User: How can a small helical binder grip a surface where charges of both signs lie among nonpolar patches and exposed backbone? The target is acetoacetate decarboxylase from Chromobacterium violaceum.

Target sequence: MKQQEVRQRAFAMPLTSPAFPPGPYRFVNREYMIITYRTDPAAIEAVLPEPLQMAEPVVRYEFIRMPDSTGFGDYSESGQVIPVTFRGERGSYTLAMFLDDQPPLAGGRELWGFPKKAGKPRLEVHQDTLVGSLDFGPVRIATGTMGYKYEALDRSALLASLAEPNFLLKIIPHVDGSPRICELVRYHTTDVAIKGAWSAPGSLELHPHALAPVAALPVLEVLSARHFVCDLTLDLGTVVFDYLRQ

Starting 68-residue minibinder: NEKLIEELNDIEFDSEQLIKLIDRFIEYLEAGNLEMAKYQFRRVKYEIKYLGKDIKRFIKDYIKYLKQ

Modelled complex:
Amino acid sequence: MKQQEVRQRAFAMPLTSPAFPPGPYRFVNREYMIITYRTDPAAIEAVLPEPLQMAEPVVRYEFIRMPDSTGFGDYSESGQVIPVTFRGERGSYTLAMFLDDQPPLAGGRELWGFPKKAGKPRLEVHQDTLVGSLDFGPVRIATGTMGYKYEALDRSALLASLAEPNFLLKIIPHVDGSPRICELVRYHTTDVAIKGAWSAPGSLELHPHALAPVAALPVLEVLSARHFVCDLTLDLGTVVFDYLRQ
Amino acid sequence: NEKLIEELNDIEFDSEQLIKLIDRFIEYLEAGNLEMAKYQFRRVKYEIKYLGKDIKRFIKDYIKYLKQ
Repeated sequence: MKQQEVRQRAFAMPLTSPAFPPGPYRFVNREYMIITYRTDPAAIEAVLPEPLQMAEPVVRYEFIRMPDSTGFGDYSESGQVIPVTFRGERGSYTLAMFLDDQPPLAGGRELWGFPKKAGKPRLEVHQDTLVGSLDFGPVRIATGTMGYKYEALDRSALLASLAEPNFLLKIIPHVDGSPRICELVRYHTTDVAIKGAWSAPGSLELHPHALAPVAALPVLEVLSARHFVCDLTLDLGTVVFDYLRQ
Repeated sequence: NEKLIEELNDIEFDSEQLIKLIDRFIEYLEAGNLEMAKYQFRRVKYEIKYLGKDIKRFIKDYIKYLKQ
């Protein structure tokens, strides 16, 4: 393969069979359970990179099922999202995510900078309860529950929340171990169609793990539990701050 | 005046990103890649909106600075 062909085809590895396609990325029947909980403001400050600022001393703990996604296929995901402000605008920051499939792990990290690691997330209905769990290796690190479809949730408020910008810290090291990319990326989800949305009583338990420290943002009080199913497009992002510039 | 300089640096950075986004949008249009052009157009729209907010913030802060 000649140098010009390498340059022209350069998108993702392996060059001849990339781990994920270039997009666009449509998600059908994406299912969320989001348990919002109050945590220690000092714990948030310790993990929130400038210029992002804490909007509220809360965490959205997410359990997500992606049964049908363009190029990423069928997978599940779980992680922590922090409400933030950036230059006076509300948004969310993804602190950590764990998922069970290779294309979305590679694509999420390499394209947007999603902070993804391999894990075993689950989101399942057991009789009257929606149950989310996350195992990191043999260790259960998160368990969330909520009542199944107790009350209809206001879809307009949910749509407004989903329209807010999302922020990621993209880090790619140089082969010599120095930083090559260290960037704040903003992205949006678009063309959102909510198929159903509910609230109910919820609970969340987080357990310590040295390499997956979800419990470092402790659950002080569960504030809400939301369950919804939607279709959406995951748009490509934009660099909004470069930590290596100057 | 350190805050004002920081706000101008933010505007400069956002302007550079907007130029890159527009260049990519032109590439998709010239290639006839309508699907990618649609997604690129949304990114351009968001960036114009955010750049406009940053410019308005700077103008307000600079006017305040001149009145002190």

Reply: It has to match each patch of the target's strands and loops locally. On the binder's first helix, Phe13 lies against the target's stretch from Val239 to Asp242, Asp10 and Asp14 pair with target Arg87, and Glu16 pairs with target Arg245. The second helix runs from target Pro24 past Asp235 and His188 to Glu89. All structures and outcomes here are computed, not measured.

User: What does Y39H+Y46F do in the first trial?

Reply: It ranks about level with the start, which remains the incumbent, the best design so far. On the second helix, His39 keeps the tyrosine's contacts with target Pro24 and Thr233 and adds a hydrogen bond to Asp235. Phe46 still touches target His188 but loses Thr190. The gains and losses may offset each other.

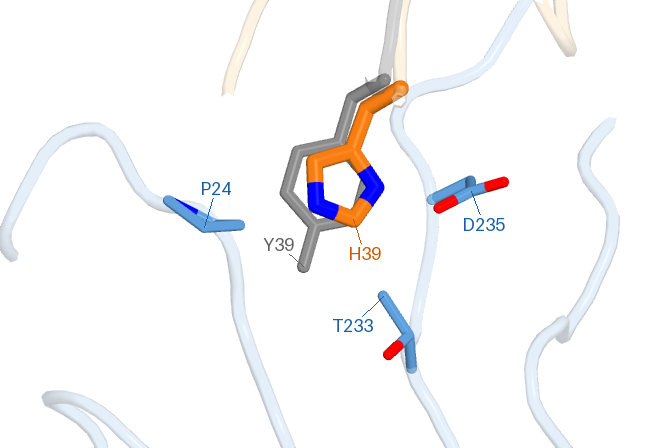
Y39H with target Pro24, Thr233 and Asp235; close-ups show the old side chain gray, the new one orange and target residues blue. The close-ups each come from a single predicted structure, whose polar contacts are dashed; the description keeps to bonds found in a majority of the models.

User: How about E16W+R42N?

Reply: Predicted affinity is far lower, and the pair is dropped. Binder Glu16 loses its salt bridge to target Arg245, while binder Arg42 loses its bridges to Asp191 and Asp235 and its hydrogen bond to Thr190. Neither new side chain can be placed reliably. Removing complementary charges is a plausible cause, but the trial cannot apportion blame.

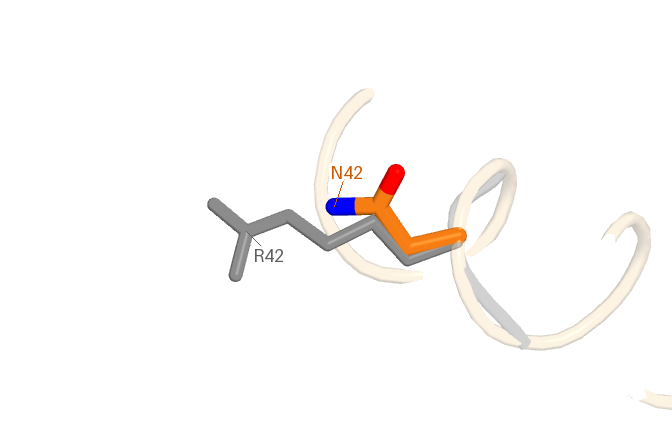
R42N, with the old binder laid onto the new pose and no target residue near enough to draw.

User: And D54W?

Reply: This replacement ranks higher and joins the incumbent. Asp54, on the second helix, forms a salt bridge with target Arg87, whereas Trp54 rests against both Arg87 and Glu89. Long charged side chains have nonpolar stems, and covering them with a broad ring may be worth more than the ion pair in this design.

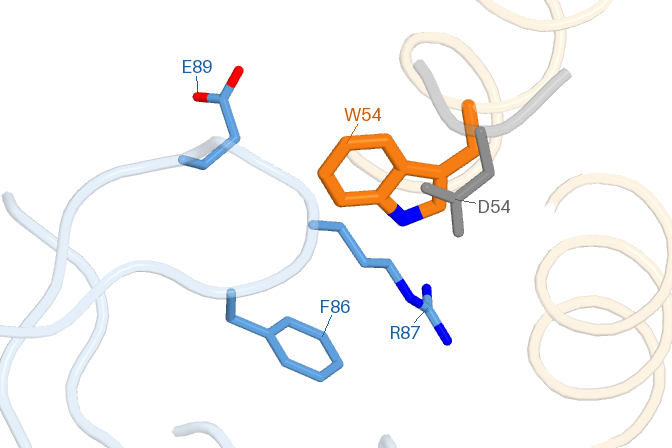
D54W beside target Phe86, Arg87 and Glu89.

User: What happens with Y46F+W54D?

Reply: The predicted effect is negative, so the incumbent stands. Phe46 preserves the contacts with target His188 and Thr190. Asp54 trades the ring's packing for the earlier salt bridge, and binder Arg57 now sits near the similarly charged target Arg87. Given the preceding trial, losing tryptophan is the likelier cause.

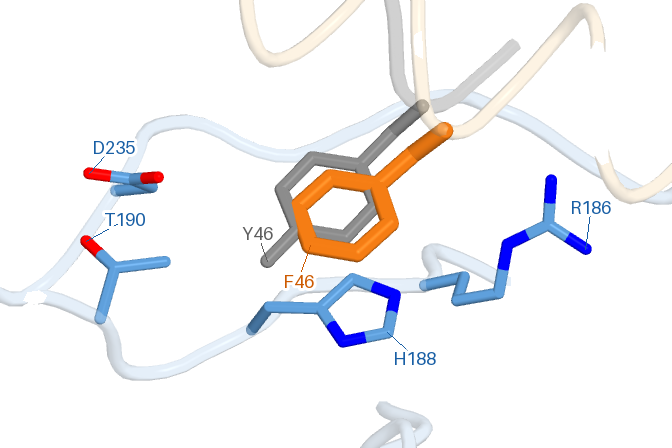
Y46F among target Arg186, His188, Thr190 and Asp235.

User: What does K53M do?

Reply: It is predicted to be advantageous, making K53M+D54W the incumbent. Binder Lys53 makes a salt bridge to target Glu89, and methionine packs against that residue instead. An exposed ion pair competes with water, so a nonpolar contact may serve better. Farther along the helix, binder Met36 and Tyr39 gain contact with target Gly23, and Tyr39 with target Tyr25, so the benefit need not be local.

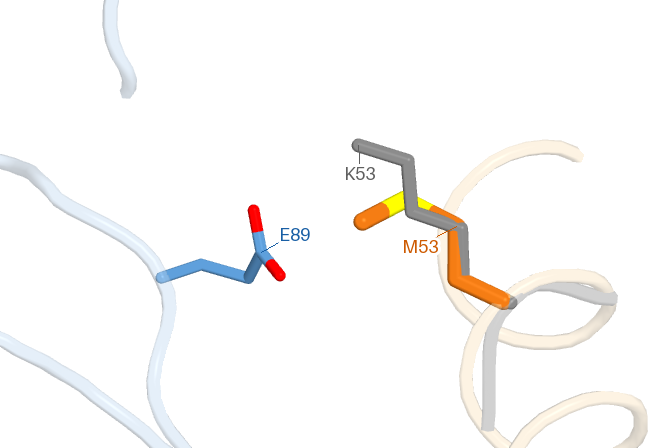
K53M next to target Glu89.

User: How does Y46F+W54D fare on this background?

Reply: This time it is predicted to be tolerated, without displacing the incumbent. Again Phe46 retains target His188 and Thr190, and Asp54 exchanges packing for a bridge to Arg87. These similar contacts do not explain the different outcome, though Met53 may make the neighbouring tryptophan less important.

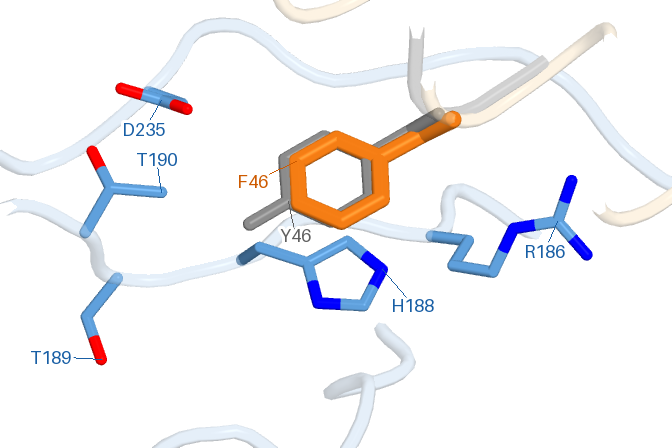
Y46F with target Arg186, His188, Thr189, Thr190 and Asp235.

User: What about Q17Y, on the first helix?

Reply: It is inferior by the score and is not kept. Gln17 touches target Val239; tyrosine keeps that contact and reaches Thr238, as do binder Leu21 and Arg43. Meanwhile, binder Arg57 loses a salt bridge to target Glu89. The cause is unclear, but added contact evidently does not guarantee higher predicted affinity.

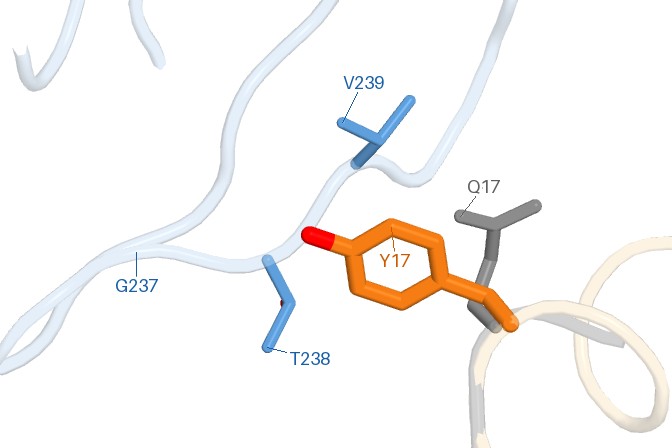
Q17Y beside target Gly237, Thr238 and Val239.

User: And Y39H+W54D?

Reply: That pair ranks lower and is set aside. In the incumbent, binder Tyr39 nestles against two target segments, Gly23 to Tyr25 and Leu234 to Leu236, and hydrogen-bonds to the Leu234 backbone. The smaller histidine touches only Pro24. Asp54 also gives up the ring's packing for its bridge to target Arg87, so either replacement could contribute.

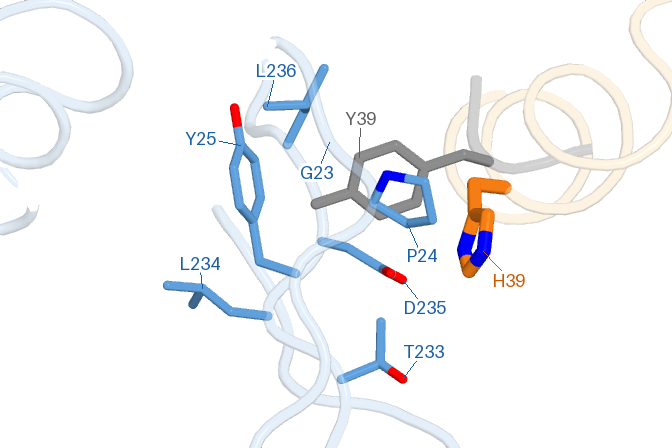
Y39H with target Gly23 to Tyr25 and Thr233 to Leu236.

User: What comes of M36G+Y46F?

Reply: Predicted affinity is lower, leaving the incumbent in place. Binder Met36 leans on target Pro22 and Gly23, while glycine makes no lasting contact. Nearby, binder Tyr39 loses target Gly23, Tyr25 and its backbone hydrogen bond. Phe46 keeps its neighbours and has been tolerated before, so suspicion falls on glycine, which lacks a side chain and tends to loosen helices.

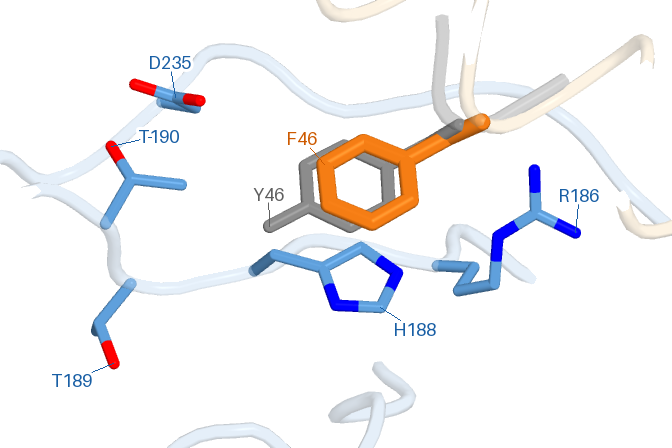
Y46F facing target Arg186, His188, Thr189, Thr190 and Asp235.

User: What does W54D do alone?

Reply: The ranking is about the same, and Trp54 stays. Packing against target Arg87 and Glu89 once more gives way to the Arg87 salt bridge, and with Met53 present either arrangement seems adequate. This points to His39 as the main liability in Y39H+W54D.

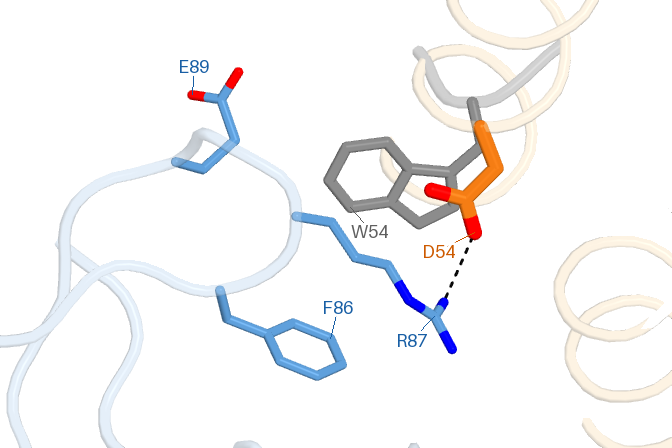
W54D near target Phe86, Arg87 and Glu89.

User: How does M36Q+Y46R compare?

Reply: It is superior by the score, and both replacements enter the incumbent. Gln36 exchanges methionine's packing for a hydrogen bond to the backbone of target Gly23. Arg46 gives up target Thr190 but stays against His188, hydrogen-bonds to it and forms a salt bridge with Asp235. Binder Glu47 and Tyr50 also gain hydrogen bonds, to target Thr238 and His188 respectively. Both new side chains offer donors to a surface with available acceptors, which may explain the gain, though neither can be credited alone.

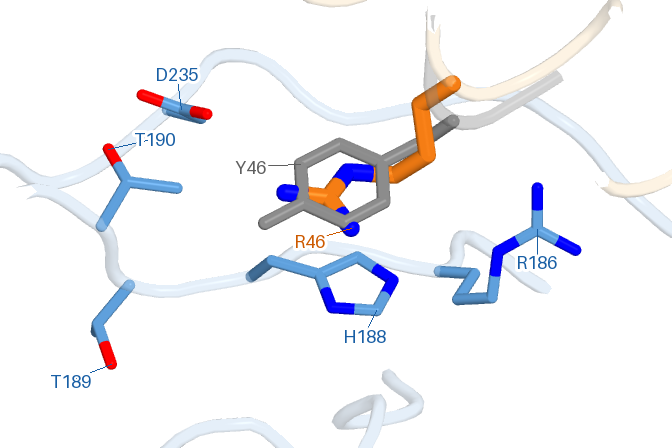
Y46R among target Arg186, His188, Thr189, Thr190 and Asp235.

User: What about D10Q+R46Q?

Reply: The pair is predicted to be severely damaging and is discarded. Gln10 still touches target Arg87, and Gln46 target His188, each with a hydrogen bond. But glutamine is neutral, so the salt bridges to Arg87 and Asp235 both disappear. Charge seems to matter at one or both positions.

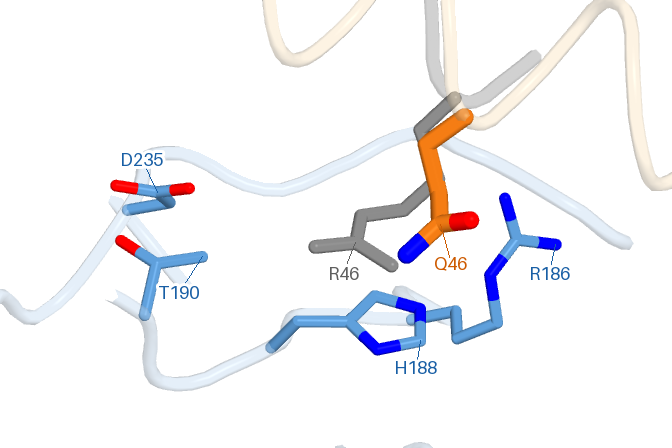
R46Q with target Arg186, His188, Thr190 and Asp235.

User: And R46Q by itself?

Reply: Predicted affinity is essentially unchanged, and the incumbent keeps Arg46. Glutamine remains against target His188, without the hydrogen bond or the Asp235 bridge. That bridge therefore looks dispensable, perhaps because binder Arg42 also pairs with Asp235. The preceding large loss then implicates D10Q, either alone or in combination with R46Q.

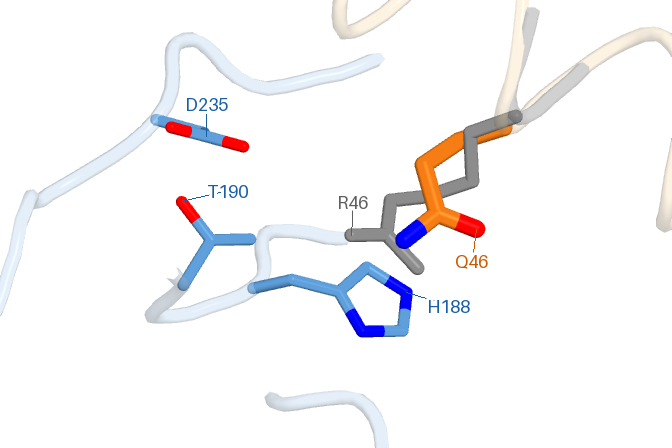
R46Q beside target His188, Thr190 and Asp235.

User: What does Y39H do on its own?

Reply: Its predicted effect is negative, so Tyr39 is retained. Histidine keeps only target Pro24, losing Gly23, Tyr25, Asp235, Leu236 and the hydrogen bond to the Leu234 backbone. Binder Arg42 also loses its bridge to Asp235. Tyrosine's reach appears to matter once it engages both segments closely. In the starting design it has fewer contacts to lose, which may be why histidine is tolerated there.

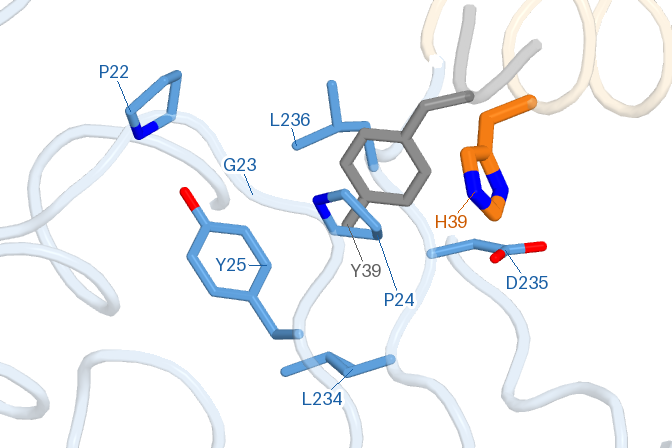
Y39H with target Pro22 to Tyr25 and Leu234 to Leu236.

User: Which design is best overall?

Reply: The one carrying M36Q+Y46R+K53M+D54W. It ranks far higher than the start, and its interface is predicted with moderate confidence.

Final sequence: NEKLIEELNDIEFDSEQLIKLIDRFIEYLEAGNLEQAKYQFRRVKREIKYLGMWIKRFIKDYIKYLKQ

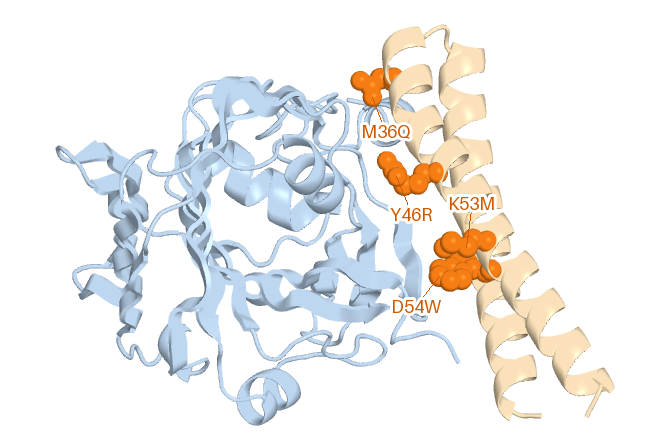
The whole final complex, with the target pale blue, the binder pale orange and side chains that differ from the start as orange spheres.

User: So what does this target want from a binder?

Reply: The predictions favor matched charges combined with well-placed packing. On the binder, that means an acid at position 10 facing target Arg87, and tyrosine at 39 spanning the segments around target Pro24 and Leu234. They also favor keeping binder Glu16 and Arg42 opposite target Arg245 and the Asp191 and Asp235 pair, although those two are only changed together. Binder Phe13, Asp14, Arg43, Glu47 and Tyr50 supply further modelled contacts, but their preferences are untested.

Near target Glu89, methionine is favored over lysine at binder position 53. Tryptophan at 54 helps beside Lys53 but is optional beside Met53. Gln36 and Arg46 are favored as a pair, with glutamine doing about as well at 46.

The predictions argue against tyrosine at 17, histidine in place of a closely packed Tyr39 and, less certainly, glycine at 36. The largest predicted losses come with paired replacements that each remove two charged side chains from their partners on the target.